# Shaping a minibinder against a Chitinophaga antioxidant-domain protein

The starting design was a 94-residue minibinder of four helices, which lay against its target mainly through helices 2 and 3. The target was an alkyl hydroperoxide reductase subunit C/thiol specific antioxidant domain-containing protein from Chitinophaga, or possibly one domain of it.

Target sequence: MSNNINRYADFFPEYELEYVKKSFKDRTPVSPLHAGDRLPSFNINRKNIIATSDILKSVNGVQPVEQLLDRPLVLVFHSIHWNGYGEKLLEDLKDIYADIRVMGGQLLLVTAEEKKYFDYATASLQLPFASIWDQQFQIARKAGNYSPSDPIWDRLSGVNEDVPTPAVYVLTPSLKIAYSSVDLYMEQSLNKRDVLSAVYDASHQDSHGIAI

Starting binder sequence: SEEKARRMKEFLISVLQQIIELMKQGMREARSPAERRTYEAILNIATTLLLYVKAADTLEELQKFMAKLHQIVELVREKAENPRVRELLREIVR

Co-folded model of the target and the binder:
């Protein structure tokens, strides 16, 4: 039975695949939003929910995110393709999640991967916070940390899939950005203190005014 | 069939694990920081694909991941400068 070979060549004919080279005629670099900006509204579709928690408990069908916000939101982008950077980010978020809630906030993870792969990659972490699949990068495009003509692999080796740039935002319920951290080169760790401080400050701003 | 999917999954896991170990060896033997970074980048790509393969359930998924494995093999062929890494890759992909 030795000719039951699982050799590489047995799975691939030697015929070459034709590559269609694409030339980007108009390169639009990523242009992330930052503190002081307002995030455009986006929809949460129940079909894209990976894990329910605080913010997602009452989602019916398709709802604008602001209808779910009564306090500040820590909005975090993620991808499995960020490898160890992504794993560290998730661990750091897990470490501070209870403190985010104590400071008056909520957390939503927006991942580039559908539920099946995300759940497999994160099973051992037992993440306590809400997460959604950003199908077609609709949220990342609105935040400006994804552009199809500025793929992340042009800036980074070791990320060979078309996924968004890492970013962390703290949003008011009206989607004003109170804190932003965009890591174009995947060189930073989550700034736990600054995130918590921004959540605290944003949750106490409604005593001061109108811009909430 | 389900037997074809099972065999393809086992094959993908085996080859990816061997490529991962080869890239670790390439990193240990690297003669420059640039060479080391090349092997590390391929290591990261292969490690992520292995996660997807392990989660895969259908022949359609596994066929897509087989094509991605081929791309990784071609990337190693193109980028590996170390003759020992090149020789070991040929053994893996026989």
């Amino acid at each position: 039975m030795s000719n039951n070979i699982n050799r590489y060549a047995d799975f691939f004919p030697e015929y070459e695949l034709e590559y269609v080279k694409k030339s980007f005629k108009d390169r639009t670099p990523v242009s992330p939003l930052h503190a002081g900006d307002r995030l455009p509204s986006f929809n949460i579709n129940r079909k894209n929910i990976i894990a329910t928690s605080d913010i997602l408990k009452s989602v019916n069908g398709v709802q604008p995110v602001e209808q779910l916000l009564d306090r500040p939101l820590v909005l975090v982008f993620h991808s499995i393709h960020w490898n160890g950077y992504g794993e560290k980010l998730l661990e750091d978020l897990k470490d501070i999640y209870a403190d985010i809630r104590v400071m008056g906030g909520q957390l939503l993870l927006v991942t580039a991967e559908e539920k099946k792969y995300f759940d497999y990659a994160t099973a051992s972490l037992q993440l306590p916070f809400a997460s959604i699949w950003d199908q077609q990068f609709q949220i990342a495009r609105k935040a400006g940390n994804y552009s199809p003509s500025d793929p992340i692999w042009d800036r980074l080796s070791g990320v060979n899939e078309d996924v968004p740039t890492p970013a962390v935002y703290v949003l008011t319920p009206s989607l004003k950005i109170a804190y932003s951290s965009v890591d174009l080169y995947m060189e930073q760790s989550l700034n736990k203190r600054d995130v918590l401080s921004a959540v605290y400050d944003a949750s106490h701003q409604d005593s001061h005014g109108i811009a909430i | 069939s389900e037997e074809k999917a099972r065999r393809m999954k086992e094959f993908l896991i085996s080859v990816l694990q061997q490529i991962i170990e080869l890239m670790k060896q390439g990193m240990r033997e690297a003669r420059s920081p640039a060479e080391r970074r090349t092997y590390e980048a391929i290591l990261n790509i292969a490690t992520t694909l292995l996660l997807y393969v392990k989660a895969a359930d259908t022949l359609e998924e596994l066929q897509k991941f087989m094509a991605k494995l081929h791309q990784i093999v071609e990337l190693v062929r193109e980028k590996a400068e170390n003759p020992r890494v090149r020789e070991l890759l040929r053994e893996i992909v026989r």

All structures and binding outcomes described here came from computation, and none was measured experimentally.

On binder helix 2, Ala41 and Ile45 met the target loop running from Ser157 to Glu161, while Asn44, Thr48 and Tyr52 covered a patch formed by the target's Ile80, His81 and Asn83. Further along, binder Leu51, Lys54 and Ala55 leaned on target Tyr120, and binder Asp57 and Glu61 formed salt bridges with target Lys116. Side chains from helices 1, 3 and 4 gathered around the target's N-terminal aromatic residues, Tyr8, Phe11 and Phe12.

Each mutant was made from the running best, initially the starting design, and compared with it.

## The face of helix 2

The mutation Ile45→Thr left predicted binding essentially unchanged. Isoleucine had rested against target Gly158 and Asn160, whereas the smaller, more polar threonine only grazed Val159 and Glu161. Among other shifts, binder Asn44 gained hydrogen bonding to target Asn83, and binder Tyr52 lost its hydrogen bond and packing with target His81. These gains and losses may have offset one another. Ile45 was retained.

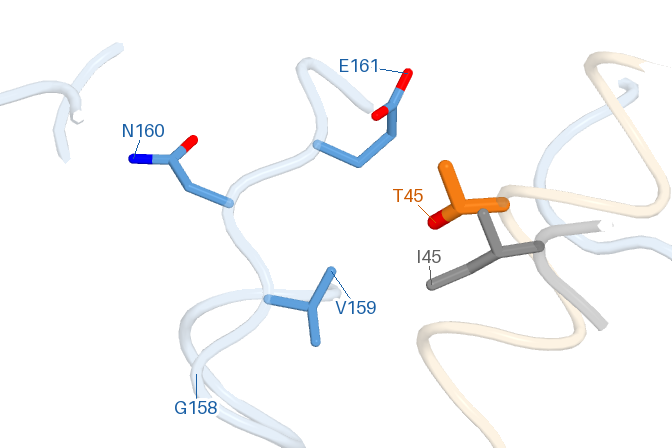
Ile45→Thr is shown with the old side chain in gray, the new one in orange, and target Gly158, Val159, Asn160 and Glu161 in blue. Only one of the repeated predictions is pictured each time, with dashes for its possible hydrogen bonds; a bond that most other predictions lack is treated as absent in the text.

With Leu51→Phe, predicted affinity was much lower, and the mutant was discarded. Leucine had lain against target Tyr120, but with phenylalanine the binder could not be placed reliably on the target. The larger, rigid ring may have needed more room than this site offered.

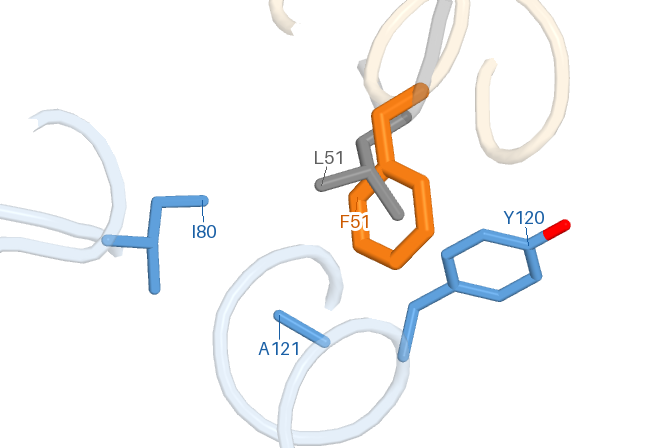
Leu51→Phe is shown with target Ile80, Tyr120 and Ala121.

Ala41→Ser made no appreciable difference to predicted binding. The alanine methyl group had sat against target Ser157, and serine made only glancing contact with Ser157 and Gly158. An added hydroxyl group seemed tolerable beside this loop but brought no evident benefit, so alanine stayed.

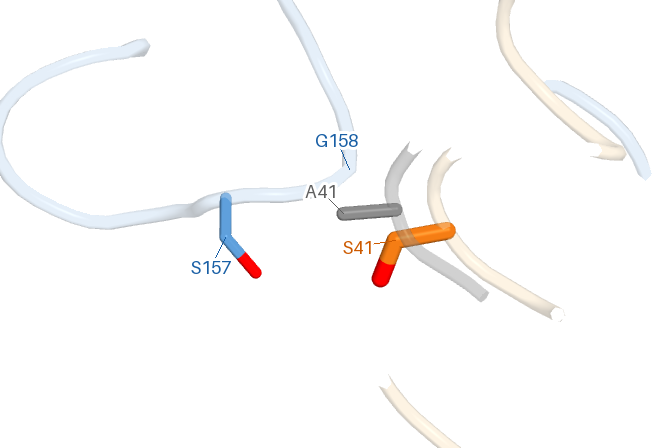
Ala41→Ser appears beside target Ser157 and Gly158.

The Tyr52→Arg mutation was predicted to destabilize the complex severely. Tyrosine had hydrogen-bonded to target His81 and packed against both His81 and Tyr117. The mutant gave no dependable bound arrangement, suggesting that a flexible, charged side chain could not substitute for a ring between these aromatic residues. It was not kept.

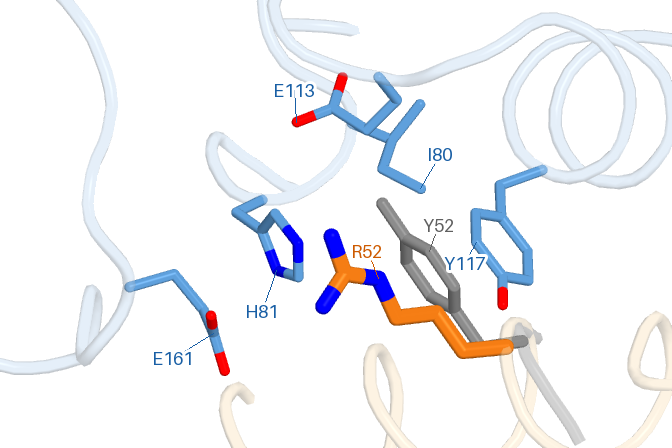
Tyr52→Arg is drawn among target Ile80, His81, Glu113, Tyr117 and Glu161.

For Thr48→Arg, predicted binding was greatly reduced, and threonine remained. It had fitted against target Ile80 and His81 while hydrogen-bonding to Asn83. The arginine complex was too uncertain to assign contacts, but a long, charged side chain plausibly overfilled a site that suited a compact one.

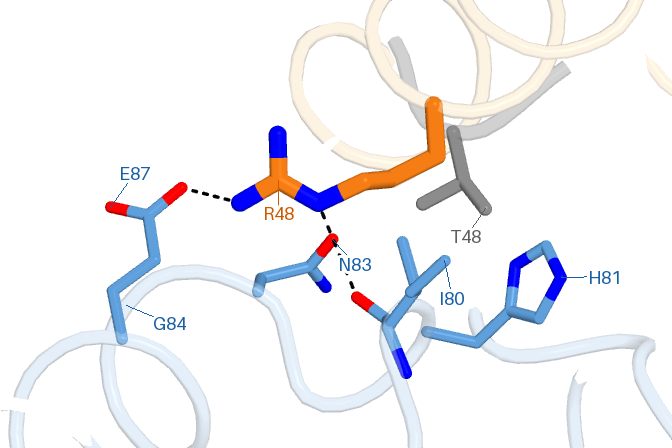
Thr48→Arg is shown near target Ile80, His81, Asn83, Gly84 and Glu87.

## Contacts with the target helices bearing Tyr8 and Lys116

Val93→Ala, on helix 4, left predicted affinity about the same. Alanine still reached target Tyr8, as valine had, and elsewhere binder Leu51 picked up a contact with target Ala121. The branches of valine therefore appeared dispensable, although removing them did not displace the running best.

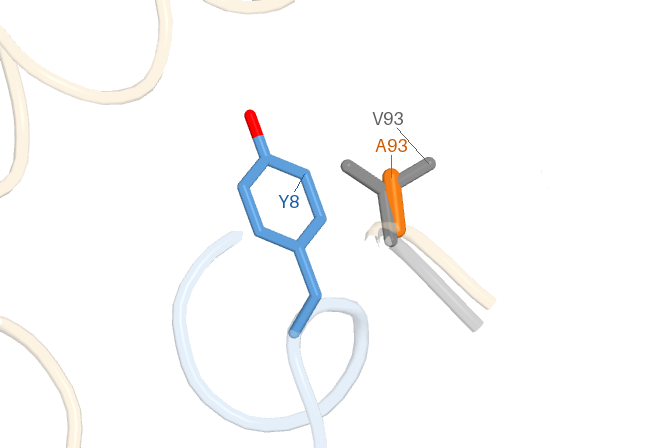
Val93→Ala is shown next to target Tyr8.

In the Asp57→Leu mutant, predicted affinity fell sharply. Aspartate, in the loop between helices 2 and 3, had formed a salt bridge with target Lys116, and with leucine no trustworthy model of the complex emerged. Loss of the charge pairing was a likely cause, though an effect on the loop's shape was also possible. Asp57 was kept.

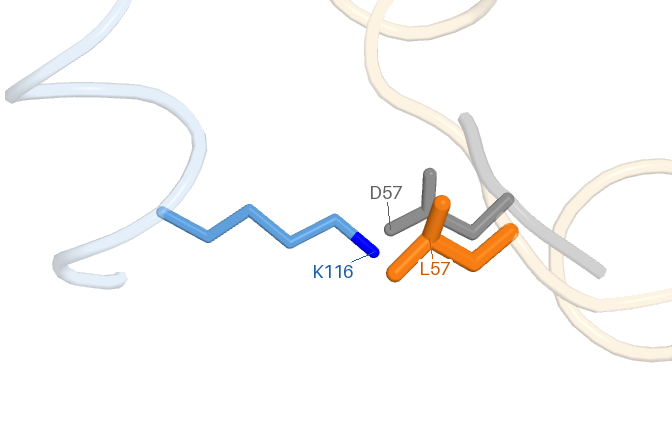
Asp57→Leu appears with target Lys116.

Leu51→Ile improved predicted binding, and this mutant became the running best. Where leucine had contacted target Tyr120, isoleucine settled against the neighboring Ala121. The two side chains are isomers, but isoleucine branches closer to the backbone. Together with the phenylalanine result, this suggested that the site was sensitive to shape and that hydrophobicity alone was insufficient.

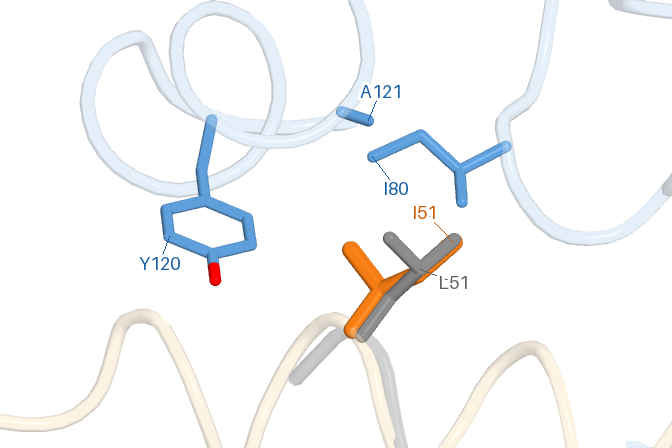
Leu51→Ile is drawn with target Ile80, Tyr120 and Ala121.

Made on the design carrying Ile51, Val93→Ile had little effect on predicted binding and was not adopted. Isoleucine lay against target Tyr8 just as valine had. Since alanine had also been tolerated, this contact seemed indifferent to modest changes in aliphatic size.

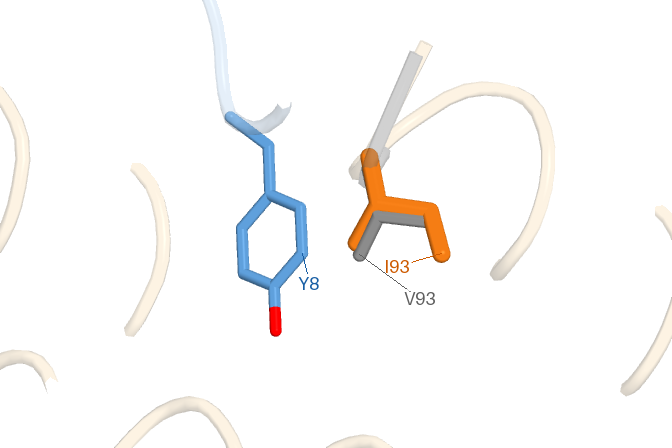
Val93→Ile is shown beside target Tyr8.

Met66→Leu, on helix 3, was predicted neither to stabilize nor to destabilize the complex appreciably. Both side chains touched target Phe11 and Phe12. The binder's own Phe11 gained a contact with target Phe12, while binder Leu69 lost its contact with target Tyr8. Either hydrophobic residue apparently covered the aromatic patch adequately, and methionine remained.

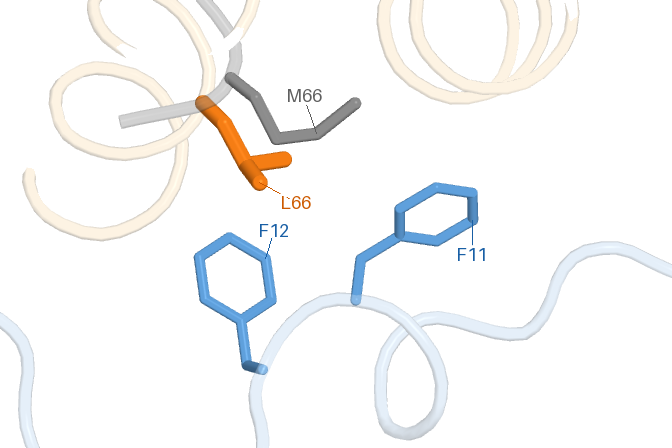
Met66→Leu appears with target Phe11 and Phe12.

## Along helix 2, from target Ser157 to Tyr120

The mutation Ala41→Thr lowered predicted affinity substantially and was rejected. Alanine's packing against target Ser157 gave way to faint contact with Ser157 and Gly158, and binder Leu69 parted from target Tyr8. These contacts did not explain the large drop, since similar changes had been harmless in the Ala41→Ser and Met66→Leu mutants. Threonine's branch near the backbone, absent from alanine and serine, may have suited the helix or the available space poorly.

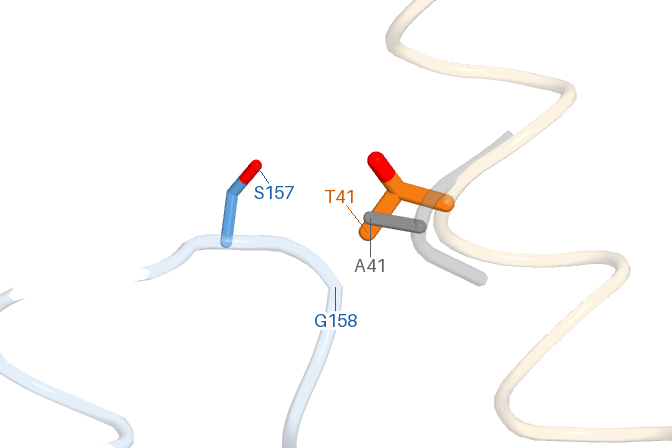
Ala41→Thr is drawn beside target Ser157 and Gly158.

With Lys54→Met, predicted binding was effectively unchanged. Methionine leaned on target Tyr120 as lysine had. Lysine has a hydrocarbon stem beneath its charged tip, and that stem probably supplied the contact, which would explain why an uncharged chain of similar length could stand in. Lys54 stayed.

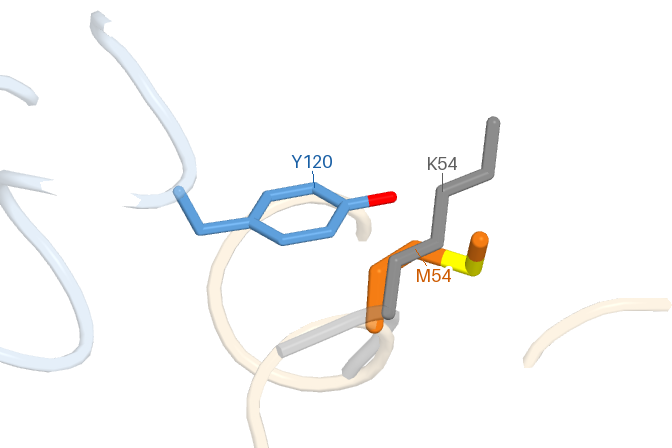
Lys54→Met is shown with target Tyr120.

Tyr52→Phe gave higher predicted affinity and joined Ile51 in the running best. Removing the hydroxyl group eliminated the hydrogen bond to target His81, but the ring still packed against His81 and Tyr117 and now also reached Ile80 and Glu113. A polar group must shed water to enter an interface, and its hydrogen bond does not always repay that cost. Phenylalanine may have avoided this penalty while seating itself more fully.

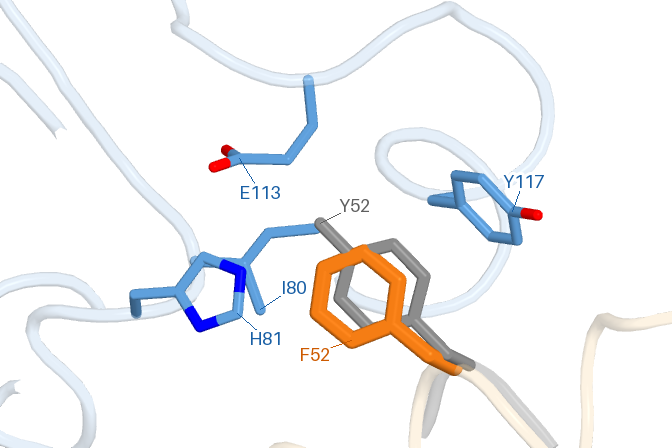
Tyr52→Phe appears among target Ile80, His81, Glu113 and Tyr117.

## The helix 2 interface and its surroundings

Leu88→Glu, on helix 4, left predicted affinity at about the same level and was not carried forward. Neither residue made lasting contact with the target, which probably explained the tolerance of so large a chemical change. Elsewhere, binder Lys68 gained packing against its salt-bridge partner, target Glu161, without evident benefit.

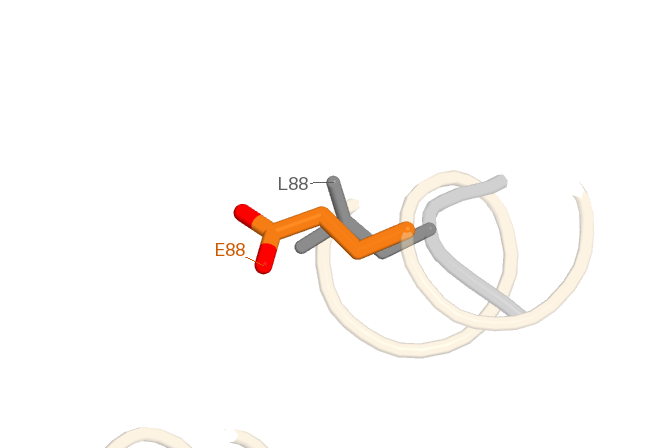
Leu88→Glu is shown with no target residue near enough to be drawn.

The Asn44→Gln mutant roughly matched the running best in predicted binding. Asparagine had rested on target Asn83, whereas glutamine, longer by one methylene group, only brushed Asn83 and Gly158. Close packing at this position seemed to contribute little, and Asn44 was retained.

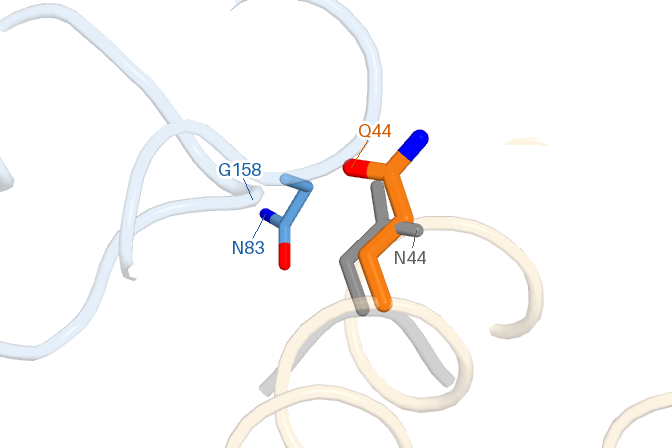
Asn44→Gln is drawn near target Asn83 and Gly158.

Asp57→Tyr was predicted to destabilize the complex strongly and was set aside. The salt bridge to target Lys116 was replaced by only marginal contact with that residue. Both an aliphatic and an aromatic replacement had now fared badly, supporting the inference that aspartate's charge, perhaps along with its fit in the loop, mattered more than added bulk.

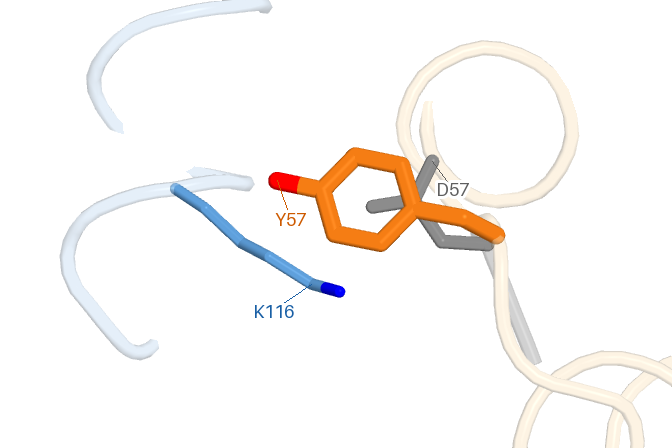
Asp57→Tyr is shown beside target Lys116.

With Phe52→His, predicted binding was greatly reduced, so phenylalanine stayed. Histidine kept the contact with target Tyr117 but lost those with Ile80, His81 and Glu113. Its smaller, more polar ring apparently could not span the site. A preference for a broad, nonpolar ring would account for the whole series, with phenylalanine ahead of tyrosine and both well ahead of histidine and arginine.

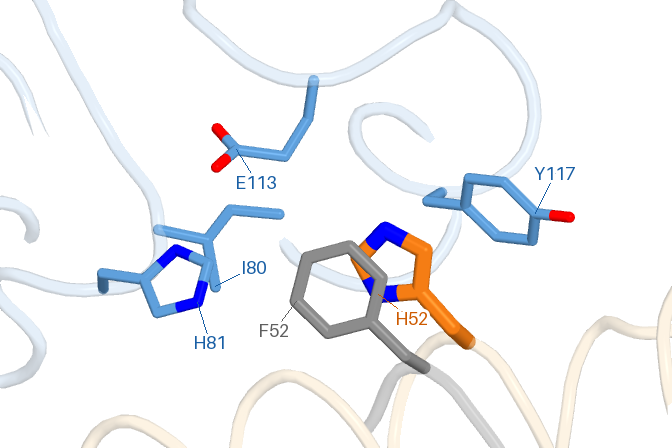
Phe52→His appears with target Ile80, His81, Glu113 and Tyr117.

Lys4→Gly, near the start of helix 1, produced no clear change in predicted affinity. Neither lysine nor glycine engaged the target consistently. Glycine generally weakens helices, but any such cost this near the chain end did not show in the prediction. Lysine was kept.

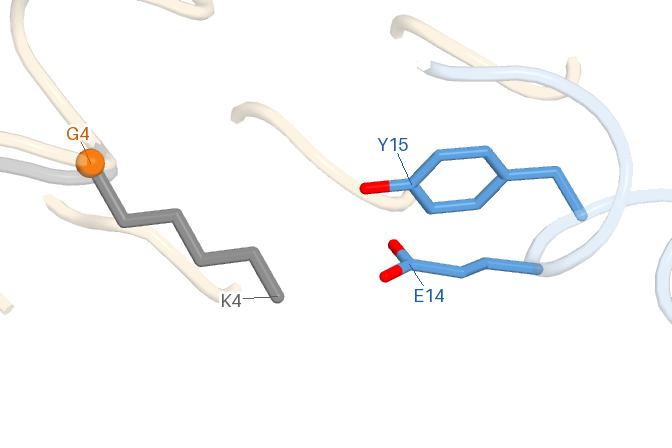
Lys4→Gly is drawn with target Glu14 and Tyr15.

## The interface as a whole

The best design overall carried Leu51→Ile and Tyr52→Phe, and its predicted binding was greatly improved over that of the starting design. Each mutation had brought a gain when introduced, the second in the presence of the first.

Final binder sequence: SEEKARRMKEFLISVLQQIIELMKQGMREARSPAERRTYEAILNIATTLLIFVKAADTLEELQKFMAKLHQIVELVREKAENPRVRELLREIVR

The interface was modelled with confidence and preserved most of the original contacts. Among the differences, binder Thr48 no longer hydrogen-bonded to target Asn83, while binder His70 and Gln71 reached target Leu17 and Tyr19, respectively.

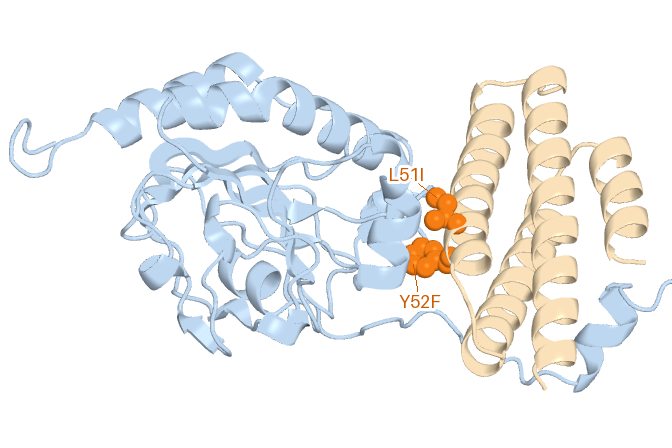
The whole final complex is shown with the target in pale blue, the binder in pale orange, and the side chains that differ from the start as orange spheres.

Against this target, the predictions favored a closely fitted helix 2 followed by an acidic loop residue. At binder position 52, they favored a nonpolar phenyl ring spanning target Ile80, His81, Glu113 and Tyr117. At position 51, the preference was for isoleucine against target Ala121, and at position 57 for aspartate paired with target Lys116. Compact side chains suited the rest of this face, with threonine at position 48 over target Ile80 and His81, and alanine or serine at position 41 beside target Ser157.

Hydrophobic cover for the target's N-terminal aromatic residues appeared less exacting, since binder positions 66 and 93 accepted the aliphatic alternatives tried. Positions 44, 45 and 54 each tolerated the one replacement tested, as did the noncontacting positions 4 and 88. Other contacts, including those of binder Phe11, Glu61 and His70, were never probed by mutation, so their importance remained unknown.

The changes to avoid, according to the predictions, were threonine at binder position 41, arginine at 48, phenylalanine at 51, arginine or histidine at 52, and a bulky uncharged residue in place of Asp57.